Mutating a nanobody against a bacterial IS200-like transposase domain

The surface covered by the nanobody had two adjoining parts: a stretch of β-sheet bearing several lysines, and a helical face rich in polar side chains. It belonged to a bacterial transposase IS200-like domain-containing protein.

Target sequence: MRKTRILQQGATYHVVAKSNRGEFILNSDEMKEMFLCILERAKKKFNFKLKHYCIMSNHIHLLIEPAPGTSLSKLMQWILSVFAIHFNKMFGLIGHVWYDRFKSKIIRSFQQLINTLQYISDNPVKAGICKESRNYAYSGLYEFKRKRYRLLNPEIYFLWLNLII

Starting nanobody: QVQLVESGGGLVQAGGSLRLSCTASGRTFSSYAMAWFRQAPGKERDRVSAISPDGDSTWYHDSVKGRFTISRDNAKNTVYLQMNSLKPEDTAVYYCAAGEDGLDDSEDFYYYWGQGTQVTVSS

Residues are numbered sequentially along each chain, without an antibody numbering scheme. All structures and effects on binding described here were computed, and none was measured. Each design was compared with the parent sequence, meaning the best design up to that point.

At the outset, Ser31 and Tyr32 of the nanobody's CDR1 loop lay against the target helix at Asn115. In CDR3, Phe109 rested on the sheet, while Glu100 and Tyr111 reached both sheet and helix.

The mutation D104E, in CDR3, was predicted to be tolerated, with no clear change in binding. Aspartate had rested against the target's Lys105, and the longer glutamate added a salt bridge to it. An exposed ion pair may gain little over contact with water, and the mutation was not kept.

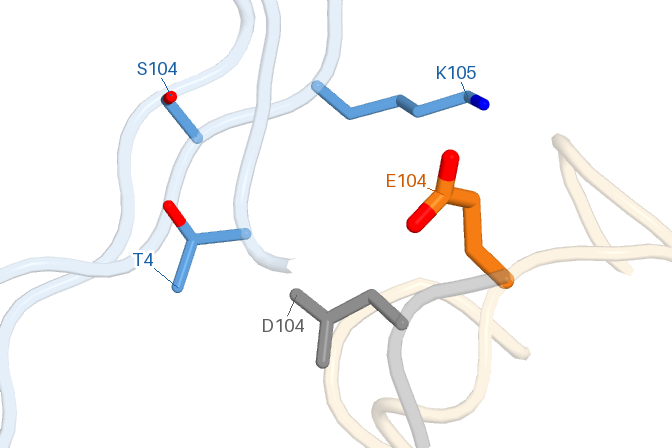
D104E beside target Ser104 and Lys105, with the old side chain gray, the new one orange and target residues blue. The close-ups each come from a single predicted structure, whose polar contacts are dashed; the text follows the consensus of the predictions, so the two can differ.

F109Y was predicted to weaken binding. The phenylalanine had lain across target His14, Val16, Lys103, Ser104 and Lys105, whereas the tyrosine variant could not be placed reliably. The site may lack room or a partner for the extra hydroxyl.

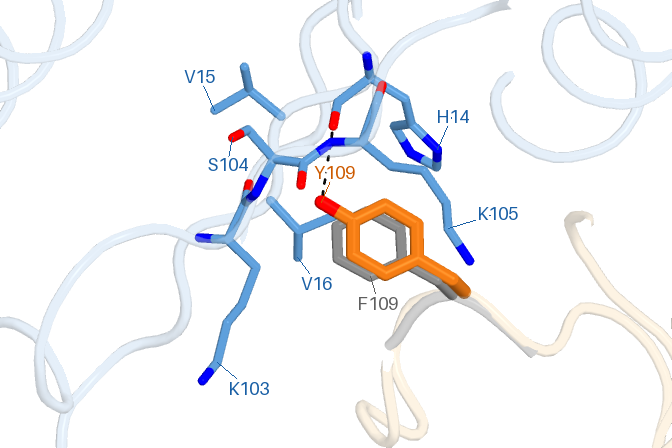
F109Y with target His14, Val16 and Lys103 to Lys105.

Combining E100S, G102T and D108M in CDR3 gave a predicted loss. Glu100 had hydrogen-bonded to target His14 and Thr116, Gly102 had grazed Lys105, and Asp108 had paired with Lys18. Removing two acids near a basic surface could be costly, but the new complex was uncertain and no single mutation could be blamed.

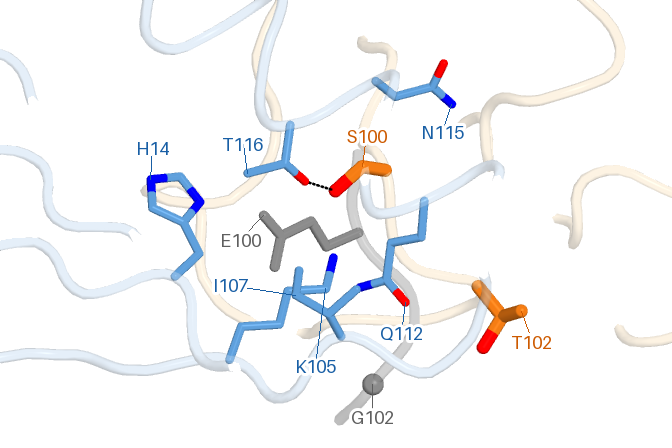
E100S and G102T with target residues including His14, Lys105 and Thr116.

With S31D, S57N and F109N, predicted affinity was lower, and no dependable binding mode emerged. Ser31 had hydrogen-bonded to target Asn115, while Ser57 in CDR2 had no stable contact. Exchanging the Phe109 ring for a small polar amide was a plausible cause, though it was not tested alone.

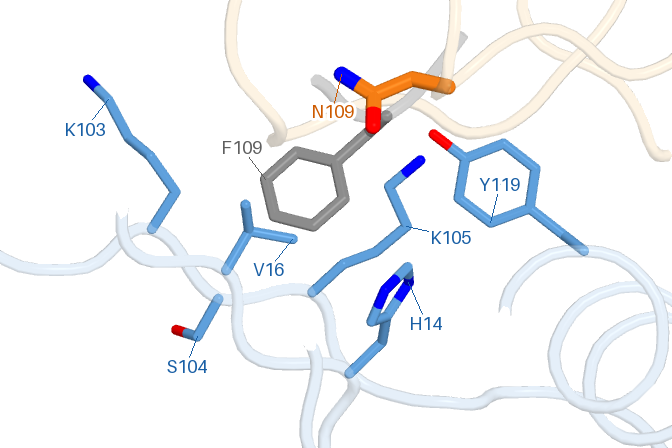
F109N with target residues including His14, Val16 and Lys105.

E100N was predicted to strengthen binding greatly. Glutamate had reached across to target His14 and Lys105. The shorter asparagine instead settled against the helix, hydrogen-bonding to Asn115, Thr116 and the backbone of Gln112, while its own backbone also bonded to Gln112. An amide can both donate and accept hydrogen bonds, which probably suited this polar patch and outweighed the lost backbone bond from the nanobody's Asp101 to Lys105. This design became the parent sequence.

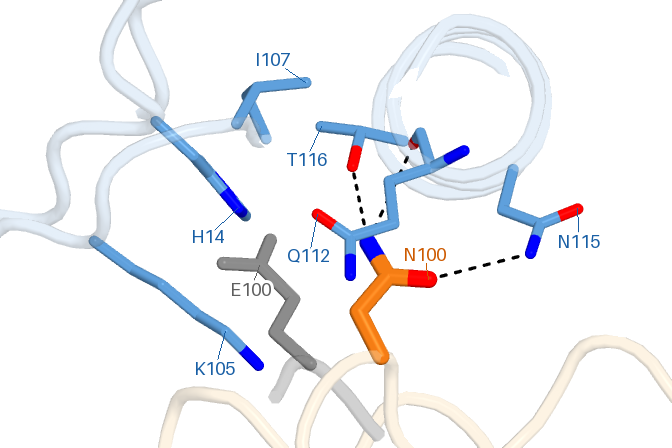
E100N with target His14, Lys105, Gln112, Asn115 and Thr116.

Y111T was predicted to be severely damaging. The tyrosine had packed against target His14, Thr116 and Tyr119 and hydrogen-bonded to the first two. Threonine also carries a hydroxyl but is probably too short to span that site, and the variant had no trustworthy placement.

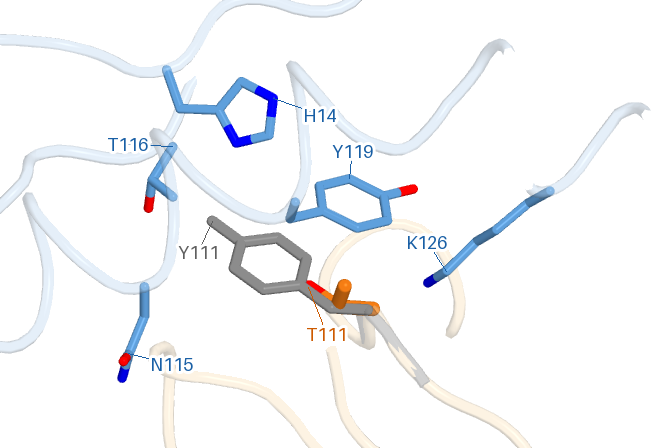
Y111T, overlaid on the parent's pose, with target His14, Thr116 and Tyr119.

The N100D design was predicted to bind more weakly. Aspartate touched target Lys105 and Gln112 but made none of asparagine's hydrogen bonds. The two side chains are almost the same size, so the difference likely lay in chemistry: a carboxylate cannot donate a bond to a backbone carbonyl, and it is costlier to remove from water.

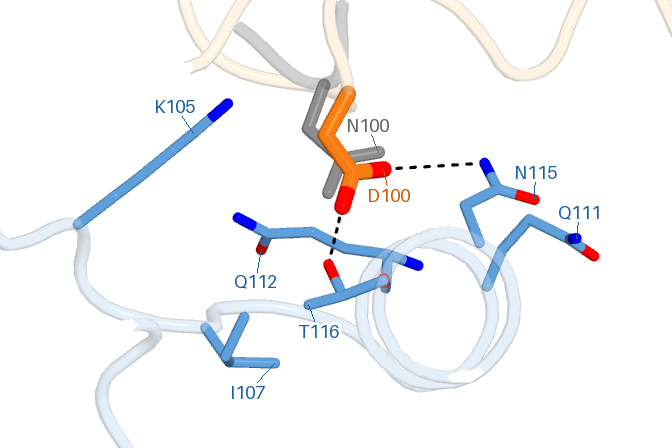
N100D with target Lys105, Gln112, Asn115 and Thr116.

S31T left predicted affinity about the same. Threonine preserved serine's contact with target Gln111 and its hydrogen bond to Asn115, and added a backbone bond to Asn115. The extra methyl group was evidently accommodated, but the parent sequence stayed as it was.

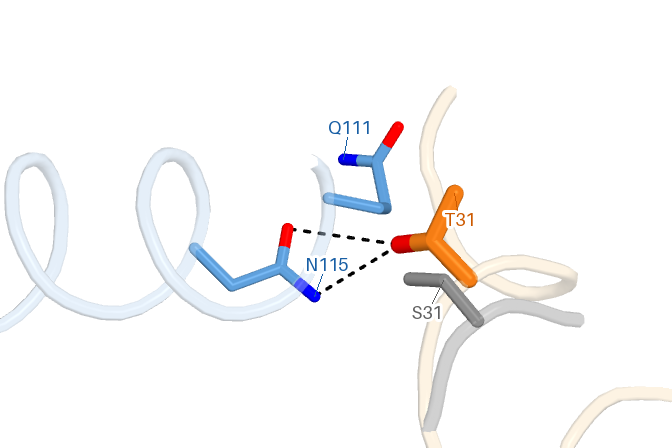
S31T with target Gln111 and Asn115.

Together, Y32H, Y111F and Y112F produced a large predicted loss. His32 only brushed target Asn115, where tyrosine had packed, and Phe112 leaned on Lys126. Phe111 kept a ring in place but lacked the hydroxyl that had bonded to His14 and Thr116, and the nanobody's Asn100 lost its backbone bond to Gln112. The missing hydroxyl at 111 may have mattered, although the mutations could not be separated.

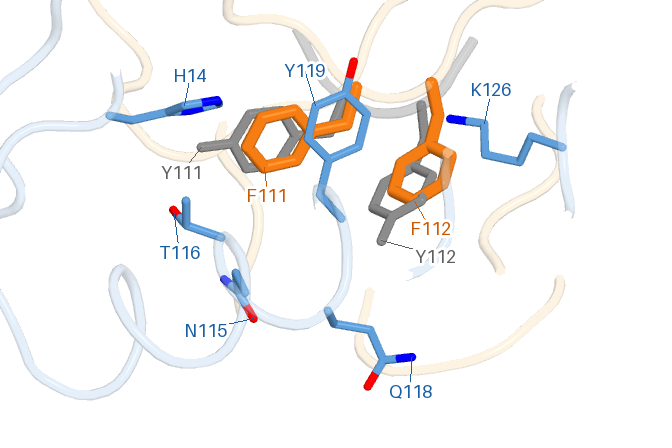
Y111F and Y112F with target His14, Thr116, Tyr119 and Lys126.

S31T, N100E and Y111M were jointly predicted to weaken binding sharply. Thr31 behaved as before, Glu100 reached back toward target His14 and gave up the bond to Asn115, and Met111 packed on the helix without tyrosine's bonds to His14 and Thr116. Since S31T had been neutral, reversing E100N and losing Tyr111 were the likelier causes.

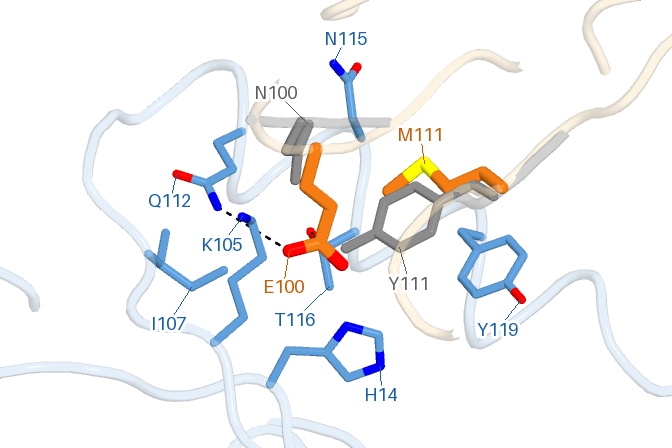
N100E and Y111M with target residues including His14, Gln112, Thr116 and Tyr119.

The combination of S31T, S57T and D104E was predicted to be advantageous. Thr31 again added a backbone bond to target Asn115, Glu104 turned a glancing contact with Lys105 into a salt bridge, and Thr57 made no lasting contact. S31T and D104E had each been neutral alone, the latter in the starting design, so small effects may have added up. No one mutation could take the credit, and all three entered the parent sequence.

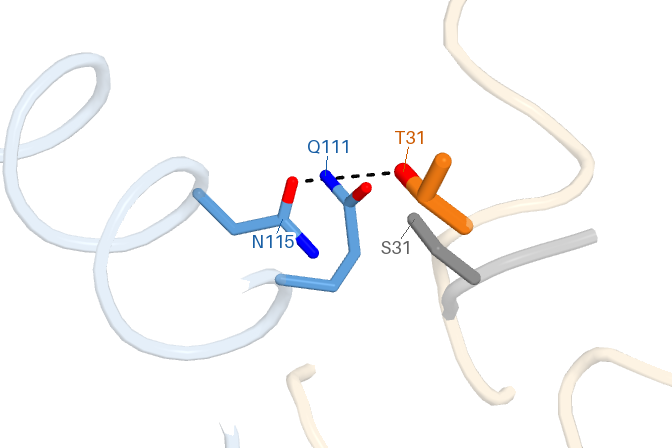
S31T, one of this design's mutations, with target Gln111 and Asn115.

M34I, in CDR1, brought a predicted gain. Neither methionine nor isoleucine steadily touched the target. Elsewhere, the nanobody's Arg27 came to rest on target Gln118, and its Asp108 stopped packing against Lys103. Position 34 usually points into the nanobody core, so a branched side chain may have adjusted the loop, but the contacts did not establish a cause. The mutation was carried forward.

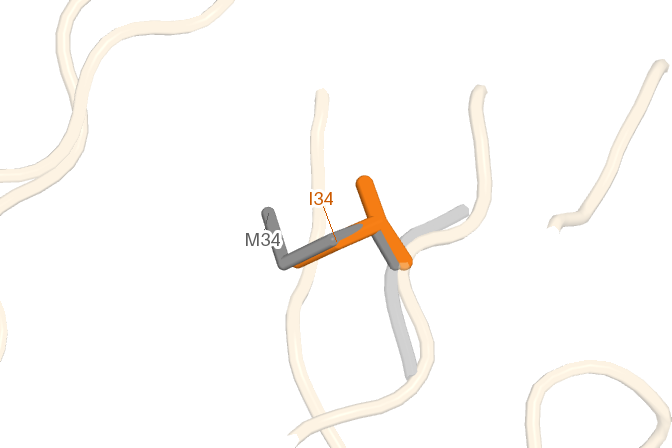
M34I, with no target residue close enough to be drawn.

G102P, L103T and S106D, all in CDR3, were predicted to be tolerated without a clear gain. Nanobody positions 102 and 103 stayed clear of the target, while Asp106 replaced serine's hydrogen bond to target Lys103 with a salt bridge. The nanobody's Tyr112 gained a bond to Asp122, but its Asp101 lost a salt bridge to Lys105 and its Arg27 left Gln118. These changes may have cancelled, and the design was set aside.

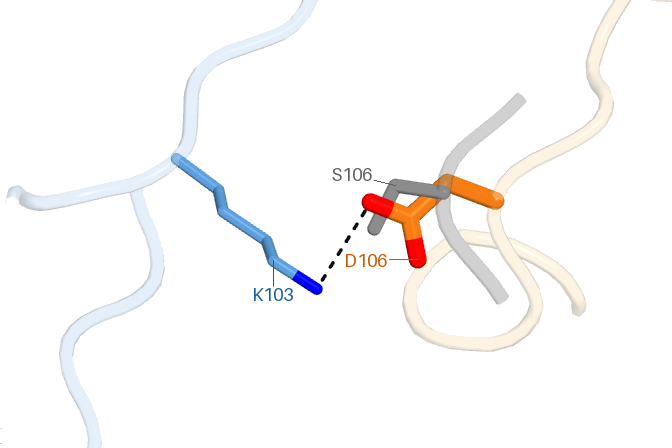
S106D, from the three-mutation design, with target Lys103.

For D108S, F109L and Y111N, predicted affinity was far lower. These mutations removed Asp108's salt bridges to target Lys18 and Lys103, along with both aromatic rings flanking His14. The complex could not be modelled with confidence, so their separate costs remained unknown.

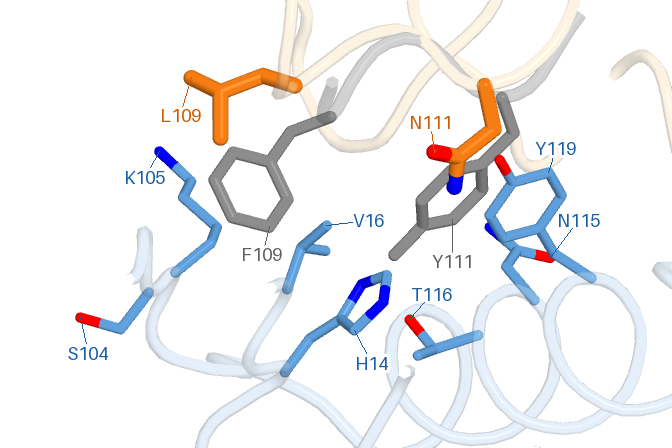
Y111N and F109L, overlaid on the parent's pose, with target His14, Val16, Thr116 and Tyr119.

S106D alone made no appreciable difference to predicted binding. Aspartate again formed a salt bridge with target Lys103 in place of serine's hydrogen bond. The nanobody's Asp108 already paired with that lysine, so a second acid may have had little to add, and serine was retained.

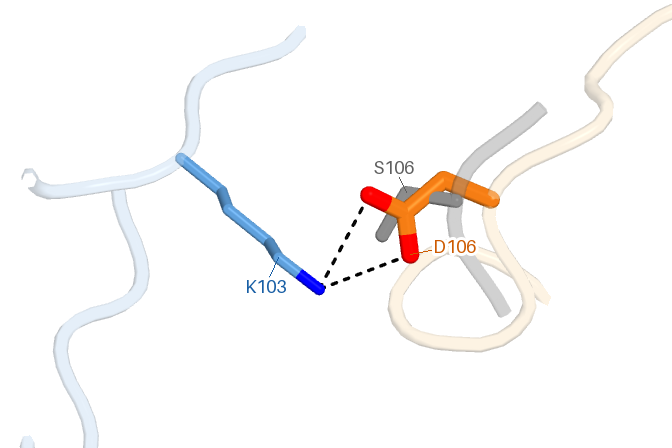
S106D with target Lys103.

L103T alone was predicted to be tolerated, leaving binding essentially unchanged. Neither side chain made a persistent target contact, although the neighbouring Glu104 gained packing against target Lys105. The position seemed to contribute little directly, and the parent sequence kept its leucine.

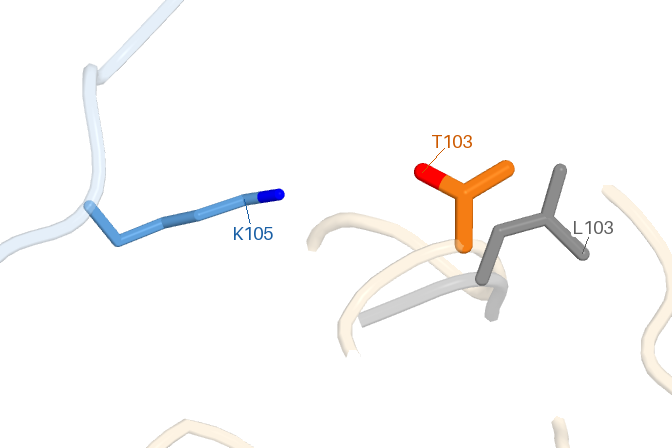
L103T with target Lys105.

The design carrying T31Q, Y32E and F109L was predicted to bind much more weakly, with no reliable placement on the target. It altered both CDR1 residues that had held target Asn115 and replaced the flat ring on the sheet with a smaller, branched side chain. Either disruption could have contributed.

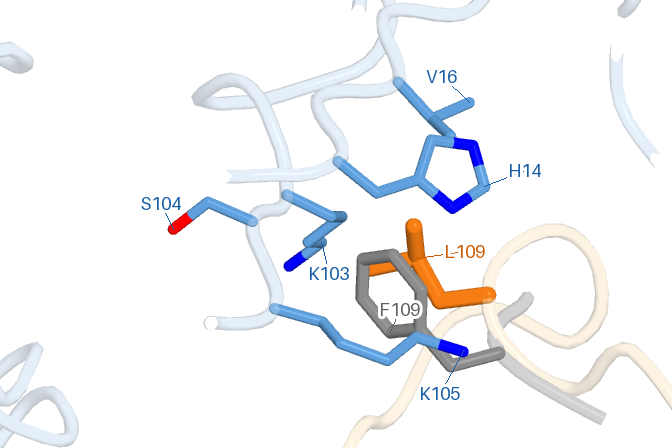
F109L with target His14, Val16 and Lys103 to Lys105.

The best design overall was the one that added M34I, and it carried S31T, M34I, S57T, E100N and D104E. It had a confidently modelled interface and was predicted to bind far more tightly than the starting nanobody.

Final sequence: QVQLVESGGGLVQAGGSLRLSCTASGRTFSTYAIAWFRQAPGKERDRVSAISPDGDTTWYHDSVKGRFTISRDNAKNTVYLQMNSLKPEDTAVYYCAAGNDGLEDSEDFYYYWGQGTQVTVSS

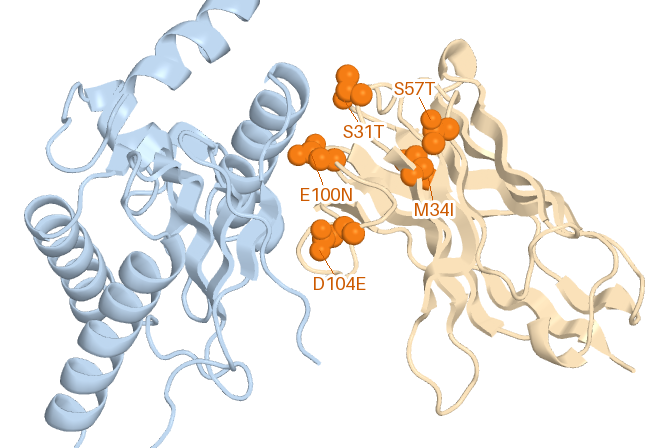
The final complex, with the target pale blue, the nanobody pale orange and the mutated side chains as orange spheres.

For this target, the predictions favored a short, neutral amide at nanobody position 100, bonding to the helix at Gln112, Asn115 and Thr116. They favored phenylalanine at 109, lying on the sheet around His14 and Val16, and tyrosine at 111, with its ring against Tyr119 and its hydroxyl reaching His14 and Thr116. Supporting these were a small hydroxyl side chain at 31 and tyrosine at 32 against Asn115, isoleucine at 34 away from the interface, and acids at 101, 104 and 108 facing the target's lysines. They argued against an acid at 100 and against replacing Phe109 or Tyr111, since every design that did so lost predicted affinity, even with a similar ring. A new salt bridge alone, at 104 or 106, gave no clear predicted benefit.